# Substitutions in a minibinder against an HTH rpiR-type domain-containing protein

The target is a bacterial HTH rpiR-type domain-containing protein.

Target sequence: MNKNQYYKRLILQNQIDDCRRVIDNSTNGRKTILLDTKQKEMFFELGTLFTAFLTKQDDKTHVKDLAKILSIPNATISRLFFEKDYLGFNKKKVLDALDSIERVSDKKFATLEEAQEKEVVC

Starting binder sequence: SESEYIDRALSRFLDELNRVDVSDEEAVARIHEAMRRLYRLAGELEFSDEQAKNFYLIYRAYKRRIRGL

Here is the predicted structure of the unmutated complex.
């Protein structure tokens, strides 16, 4: 098992879980949530982590690329991860986005594990 | 070397984290930006297993100090 990829995936999972917990901890019975600045920063950080996990490039990944990979509308990705002043969200839409990020990240991790298992090791 | 650069980047961030005044909003914002730079660095460079473990431990320390987790 390659600990390098395991720890990177673990960090990403922790951030997904923390973001999911923000939504789950909203007990107001409403379908929407208004994130405070601290909570919004967590989602901004998740976007950075996820982008870095998917690509080796440090250049800005465009919203269109993430939207295509995740099968999520551009506006949802942009508002959640790239527009710090956009704070109001439908809870189910956010949870669905987090589920999609998790699913894509699991698929990418499995691919990376397979590639590294084929490395020559004496 | 690249490995030495990674070690210095991780150590430097941890030092900054341990010294930050969490009541100073501008200082905390700089820590957030520094943490995002570490996220990007981990995507660009190949961390050793030990460096990746250290990165994870630094991430946990960051969560506890900055987000109260």
């Amino acid at each position: 098992m390659n600990k390098n990829q395991y720890y990177k995936r673990l960090i990403l999972q922790n951030q997904i879980d923390d973001c999911r917990r923000v939504i789950d901890n909203s007990t107001n019975g409403r379908k929407t949530i208004l994130l405070d600045t601290k909570q919004k920063e967590m989602f901004f950080e998740l976007g950075t982590l996820f982008t870095a996990f998917l690509t080796k490039q440090d250049d800005k990944t465009h919203v269109k690329d993430l939207a295509k990979i995740l099968s999520i509308p551009n506006a949802t990705i942009s508002r959640l991860f790239f527009e710090k002043d956009y704070l109001g969200f439908n809870k189910k839409k956010v949870l669905d986005a987090l589920d999609s990020i998790e699913r894509v990240s699991d698929k990418k991790f499995a691919t990376l594990e397979e590639a590294q298992e084929k490395e020559v090791v004496c | 070397s690249e490995s030495e650069y990674i070690d210095r980047a991780l150590s430097r961030f941890l030092d900054e984290l341990n010294r930050v005044d969490v009541s100073d909003e501008e200082a905390v914002a700089r820590i957030h930006e520094a943490m995002r730079r570490l996220y990007r660095l981990a995507g660009e460079l190949e961390f050793s297993d030990e460096q990746a473990k250290n990165f994870y431990l630094i991430y946990r320390a960051y969560k506890r100090r900055i987000r109260g987790l």

All structures and binding effects are computational predictions, not experimental measurements.

## 1. Lys63 to Phe

The starting binder serves as the reference, the best design so far. Its Lys63, in helix 3, forms a salt bridge with target Asp18. Introducing Phe here greatly decreases predicted affinity, and no reliable bound structure emerges. A neutral aromatic ring cannot pair with a carboxylate, so the lost bridge is a likely cause.

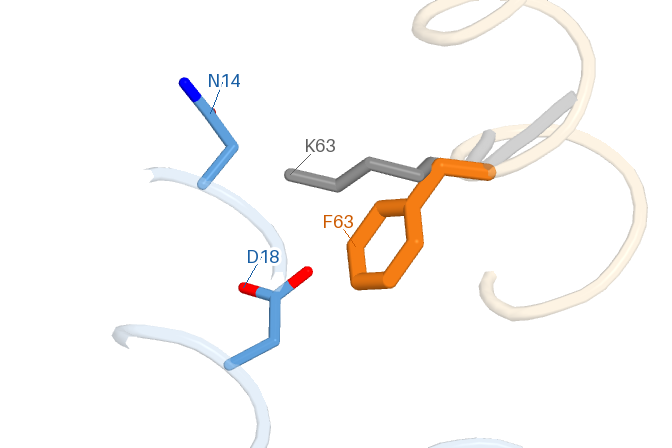
Lys63 to Phe, overlaid on the reference pose near target Asn14 and Asp18, with the old side chain gray, the new one orange and target residues blue. The close-ups each come from a single predicted structure, whose polar contacts are dashed; a bond that most other predictions lack is treated as absent in the text.

## 2. Asp49 to Met and Tyr56 to His

In helix 3, binder Asp49 rests against target Lys3 and hydrogen-bonds to the Asn4 backbone, while binder Tyr56 covers target Tyr7, Leu10 and Ile11. Placed in the reference, these substitutions seem highly unfavorable to predicted binding. The binder's position becomes uncertain. Met lacks Asp's hydrogen-bonding carboxylate and His offers less nonpolar surface than Tyr, so either could contribute.

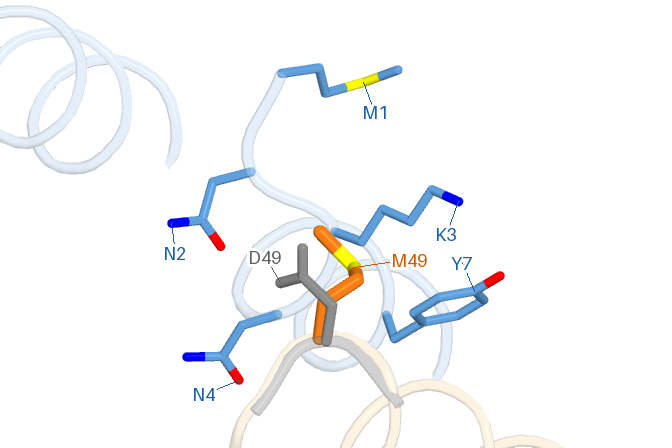
Asp49 to Met, overlaid on the reference pose near target Lys3, Asn4 and Tyr7.

## 3. Tyr56 to His

This variant changes only binder Tyr56, the ring over target Tyr7, Leu10 and Ile11. Predicted engagement of the target wanes sharply, again without a dependable pose. The smaller, more polar His probably covers this hydrophobic patch poorly. It could account for the previous result by itself, leaving the effect of Met49 unknown.

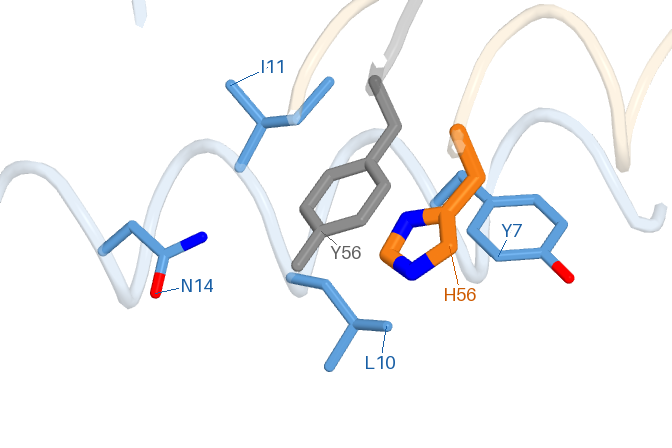
Tyr56 to His, with target Tyr7, Leu10, Ile11 and Asn14.

## 4. Tyr39 to Asp, Glu44 to Met and Lys63 to Arg

In helix 2, binder Tyr39 hydrogen-bonds to target Glu45 and packs against Glu45, Thr48 and Leu49. Binder Glu44 lies against the like-charged target Asp58, and binder Lys63 pairs with target Asp18. Taken as a whole, the variant may well bind far less tightly than the reference, according to the prediction. No trustworthy complex results. Asp39 is a plausible cause, since it removes the ring and would put negative charge near target Glu45, but its effect is not isolated.

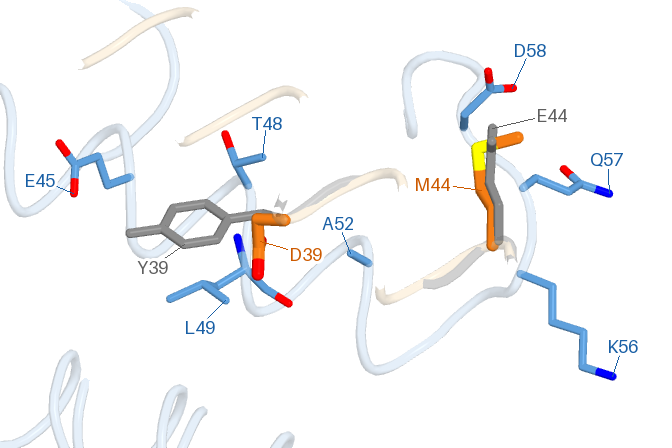
Tyr39 to Asp and Glu44 to Met, overlaid on the reference pose near target Glu45, Thr48, Leu49 and Asp58.

## 5. Tyr39 to Val, Gly43 to Leu and Leu45 to Pro

Binder Tyr39 bonds to target Glu45, binder Gly43 grazes target Ala52, Thr55 and Lys56, and the binder's loop residue Leu45 brushes target Lys8. The variant seems, by prediction, to bind less strongly than the reference. Val39 touches target Thr48, Leu49 and Phe53, Leu43 meets target Ala52, and Pro45 makes no lasting contact. Binder Tyr59 gains a bond to target Glu45, but this may not make up for the lost ring and hydroxyl at position 39.

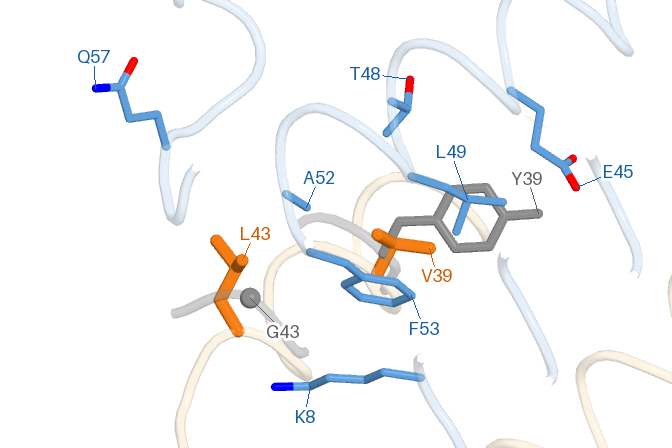
Tyr39 to Val and Gly43 to Leu, with target Glu45, Thr48, Leu49, Ala52 and Phe53.

## 6. Glu46 to Lys, Phe47 to Leu and Ala52 to Ser

In the binder's loop, Glu46 skims target Lys56 and Phe47 makes a backbone hydrogen bond to target Asn4. Binder Ala52 sits against target Asn4 and Tyr7. With these substitutions, computed binding suffers severely. Ser52 keeps its packing and adds a bond to Asn4, but Leu47 loses its bond and Lys46 has no stable partner. An altered loop may be responsible, though the contacts do not readily explain so large a drop.

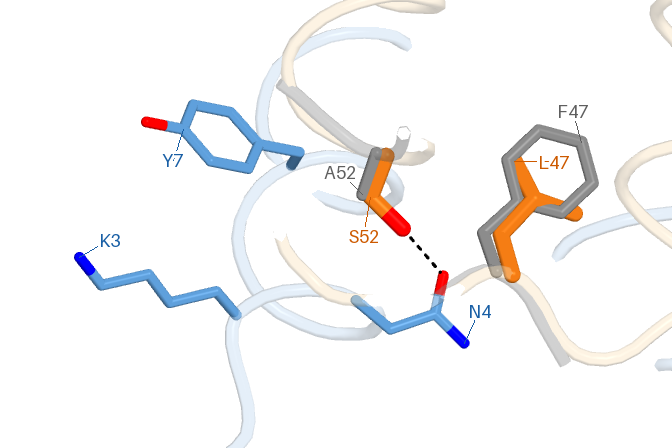
Ala52 to Ser and Phe47 to Leu, with target Lys3, Asn4 and Tyr7.

## 7. Glu26 to Ala

Binder Glu26, in helix 2, has no persistent contact with the target. Introducing Ala increases predicted affinity, and the variant becomes the reference. Ala26 also stays clear of the target, so contacts do not explain the gain. Alanine's preference for helices may play a part.

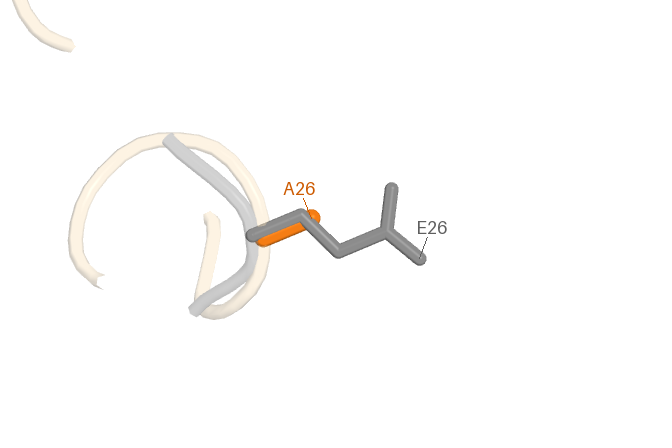
Glu26 to Ala, with no target residue near enough to draw.

## 8. Arg36 to Asp, Glu44 to Asp and Phe55 to Gln

Binder Arg36 forms a salt bridge with target Glu41 and lies along Phe44 and Thr48. Binder Glu44 now only grazes target Lys56, and binder Phe55 contacts target Ile11. Together, the substitutions seem unfavorable to modelled binding. Asp44 and Gln55 keep similar contacts, but Asp36 loses the bridge and scarcely reaches Thr48. Binder His32 also loses target Glu41 and Glu45. Charge reversal beside these glutamates is a likely contributor.

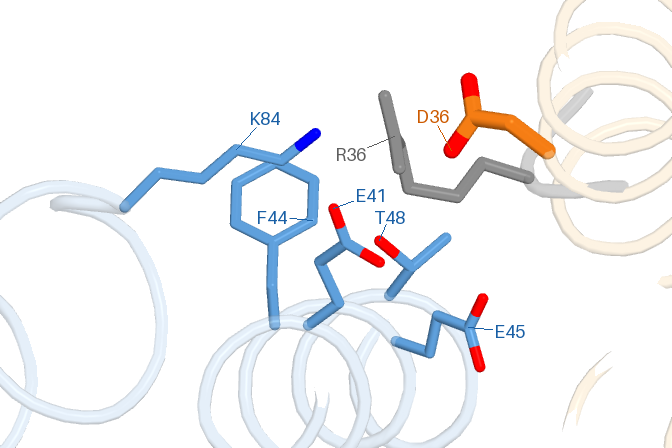
Arg36 to Asp, with target Glu41, Phe44, Glu45 and Thr48.

## 9. Tyr39 to His and Gly43 to Met

Binder Tyr39 lies on target Glu45, Thr48 and Leu49, with binder Gly43 close to target Ala52. Computed engagement by this variant wanes greatly. The binder adopts a different pose, with His39 against target Gln13 and Asn14 and Met43 just reaching Ile11. The smaller ring, the added bulk at position 43, or both may disfavor the original fit.

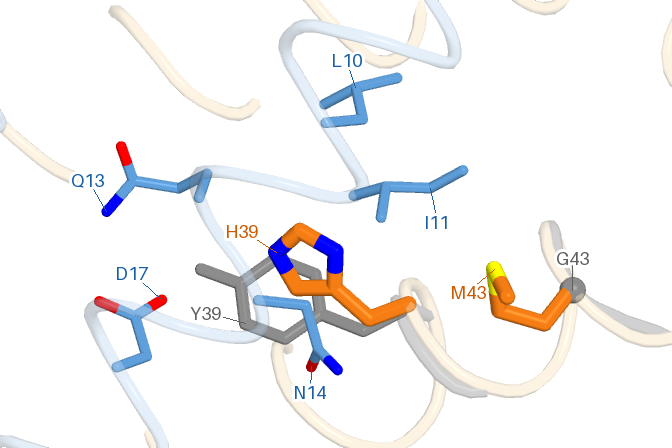
Tyr39 to His and Gly43 to Met, with the earlier binder overlaid on the new pose near target Ile11, Gln13 and Asn14.

## 10. Tyr39 to Trp and Lys53 to Thr

Binder Tyr39 supplies a hydroxyl to target Glu45, and binder Lys53 lies against target Tyr7. The variant may well bind much less tightly than the reference, and the prediction gives no settled pose. Trp is bulkier than Tyr and lacks its hydroxyl, while Thr is short and less suited to a helix. Either could be responsible.

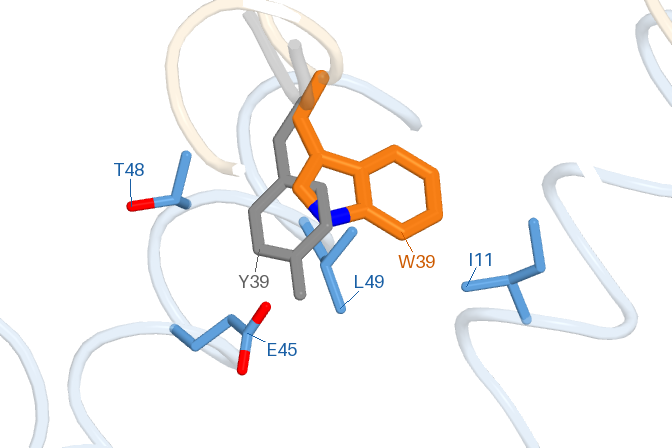
Tyr39 to Trp, with target Ile11, Glu45, Thr48 and Leu49.

## 11. Gly43 to Ile and Arg67 to Glu

Binder Gly43 lightly touches target Ala52, Thr55 and Lys56. Binder Arg67, in helix 3, forms salt bridges with target Asp18 and Glu45, hydrogen-bonds to Gln15 and Lys38, and rests on Met42. The modelled variant seems to bind far less strongly than the reference. Glu67 retains Met42 but now faces both acids with like charge. Ile43 meets target Ala52, and binder Tyr39 loses its bond to target Glu45. Repulsion and crowding may both contribute.

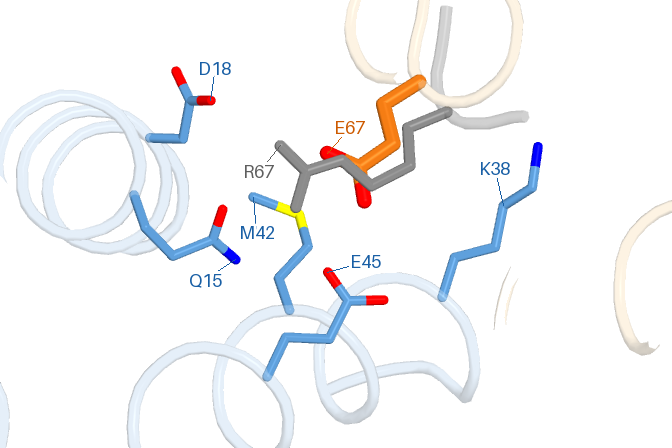
Arg67 to Glu, with target Gln15, Asp18, Lys38, Met42 and Glu45.

## 12. Ala42 to Tyr

Binder Ala42, in helix 2, hydrogen-bonds through its backbone to target Lys8. With Tyr here, predicted binding suffers heavily. Tyr42 packs against Lys8 and bonds to its backbone, but binder His32 loses target Glu41 and Glu45, and binder Asp49 loses a bond to target Lys3. Accommodating the ring may shift the binder at the expense of other contacts.

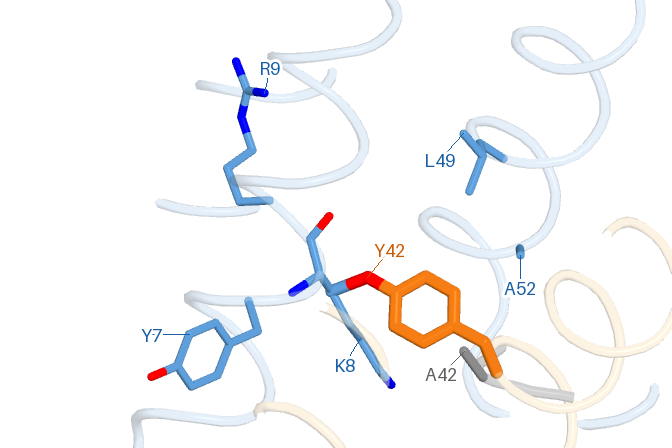
Ala42 to Tyr, with target Tyr7, Lys8, Arg9, Leu49 and Ala52.

## 13. Glu44 to Lys and Arg67 to Val

Binder Glu44 grazes target Lys56, while binder Arg67 pairs with target Asp18 and Glu45 and contacts Gln15, Lys38 and Met42. Introducing both substitutions increases computed affinity, and this variant becomes the reference. Lys44 just reaches target Gln57, and Val67 keeps only Met42. Binder Arg40, Ala42 and Tyr59 gain contacts with target Thr48, Phe53 and Asn14, respectively, while binder Phe47 and Asp49 lose hydrogen bonds. Arg67's salt bridges appear dispensable here, though neither substitution can be credited separately.

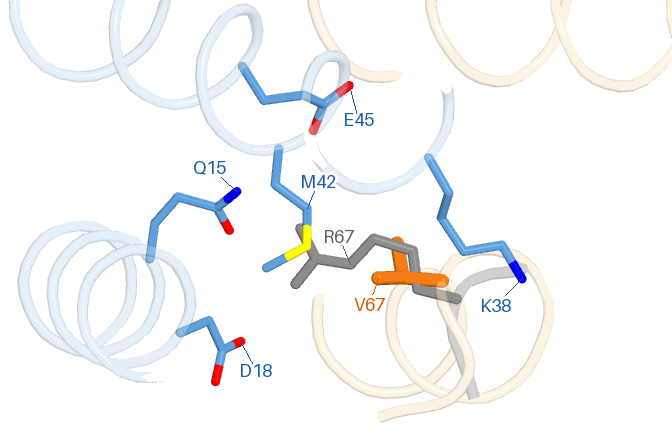
Arg67 to Val, with target Gln15, Asp18, Lys38, Met42 and Glu45.

## 14. Ala42 to Tyr

In the updated reference, binder Ala42 touches target Phe53 as well as bonding to Lys8. Placed here, Tyr seems inconsequential for predicted binding and is not retained. It packs against target Asn4, Lys8 and Phe53 and adds hydrogen bonds to Asn4. The contrast with variant 12 suggests that Lys44, Val67 or both let the ring settle differently.

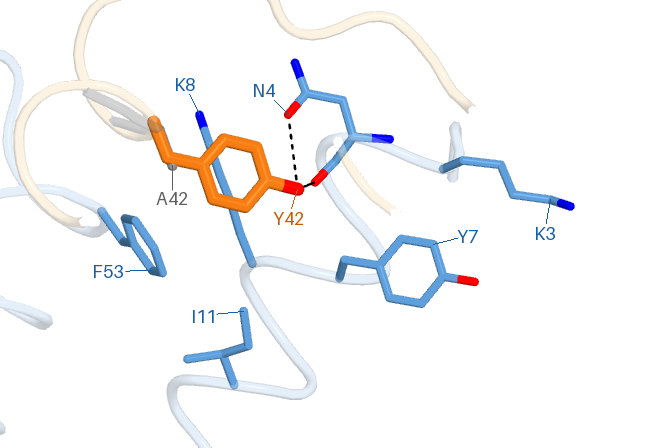
Ala42 to Tyr, with target Asn4, Tyr7, Lys8 and Phe53.

## 15. Ala42 to Tyr and Lys53 to Glu

Binder Ala42 contacts target Lys8 and Phe53, and binder Lys53 rests on target Tyr7. Predicted engagement persists essentially unchanged, so the reference stands. Tyr42 sits much as in variant 14, and Glu53 still lies against Tyr7. This contact probably depends more on the side chain's aliphatic portion than on its charge.

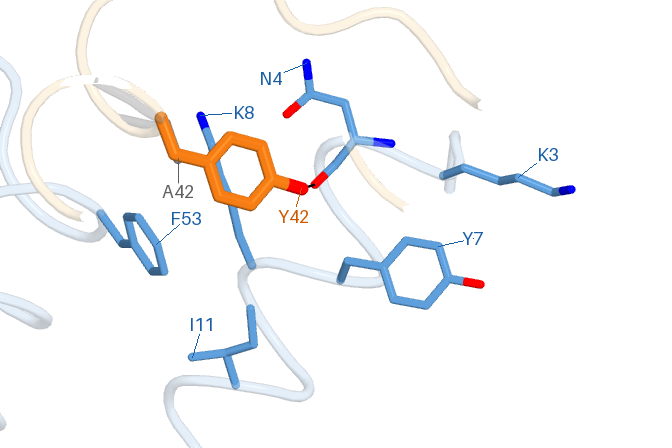
Ala42 to Tyr, with target Lys3, Asn4, Lys8 and Phe53.

## 16. His32 to Phe, Ala42 to Tyr and Val67 to Tyr

Binder His32 contacts target Glu41, binder Ala42 meets target Lys8 and Phe53, and binder Val67 touches target Met42. The prediction is that this variant may well bind more tightly than the reference, which it replaces. Phe32 stays on Glu41, and Tyr42 again lies against target Asn4, Lys8 and Phe53. Tyr67 spans target Lys38 and Met42 and hydrogen-bonds to Glu45, combining nonpolar packing with a polar tip. Since Tyr42 alone made little difference, the gain probably involves Phe32, Tyr67 or the combination.

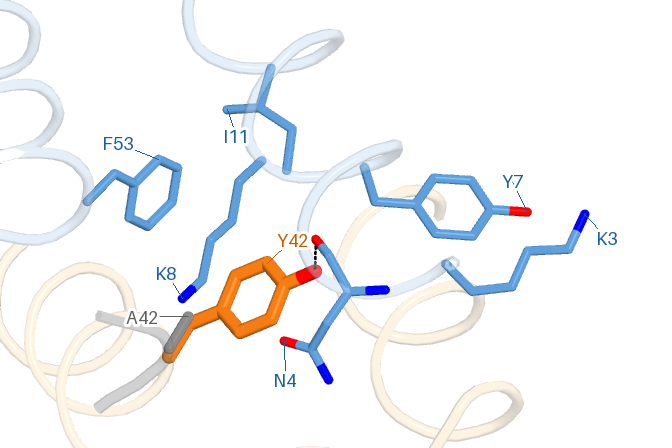
Ala42 to Tyr, with target Asn4, Lys8, Ile11 and Phe53.

## The final design and the target's preferences

Variant 16 is the best overall, with a confidently modelled interface and far better predicted binding than the starting design. It carries Ala26, Phe32, Tyr42, Lys44 and Tyr67.

Final binder sequence: SESEYIDRALSRFLDELNRVDVSDEAAVARIFEAMRRLYRLYGKLEFSDEQAKNFYLIYRAYKRRIYGL

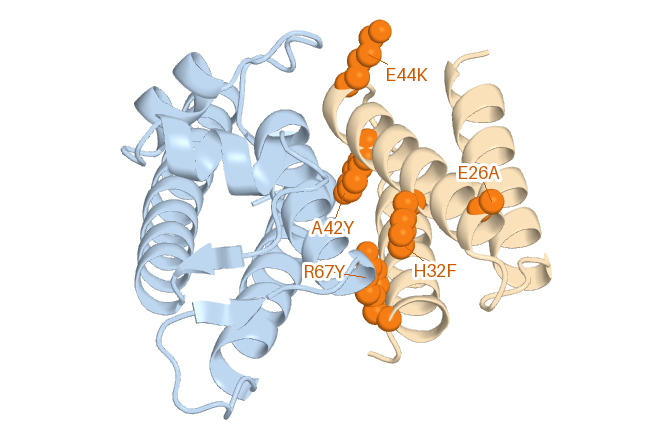
The final complex, with the target pale blue, the binder pale orange and side chains that differ from the start as orange spheres.

The predictions favor aromatic packing combined with polar partners for the target's acids. Single substitutions support binder Tyr56 over target Tyr7, Leu10 and Ile11, and binder Lys63 opposite target Asp18. Combined substitutions point, less directly, to binder Tyr39 against target Glu45, Thr48 and Leu49, and binder Arg36 opposite target Glu41. Binder position 67 accommodates Val or Tyr against target Met42, position 53 accepts Lys or Glu, and tolerance of Tyr42 depends on the surrounding sequence.

The predictions disfavor His at binder position 56 and Phe at 63. Variants with acids at 36, 39 or 67, any tested replacement of Tyr39, or bulky residues in place of Gly43 also fare worse, although each carries other changes.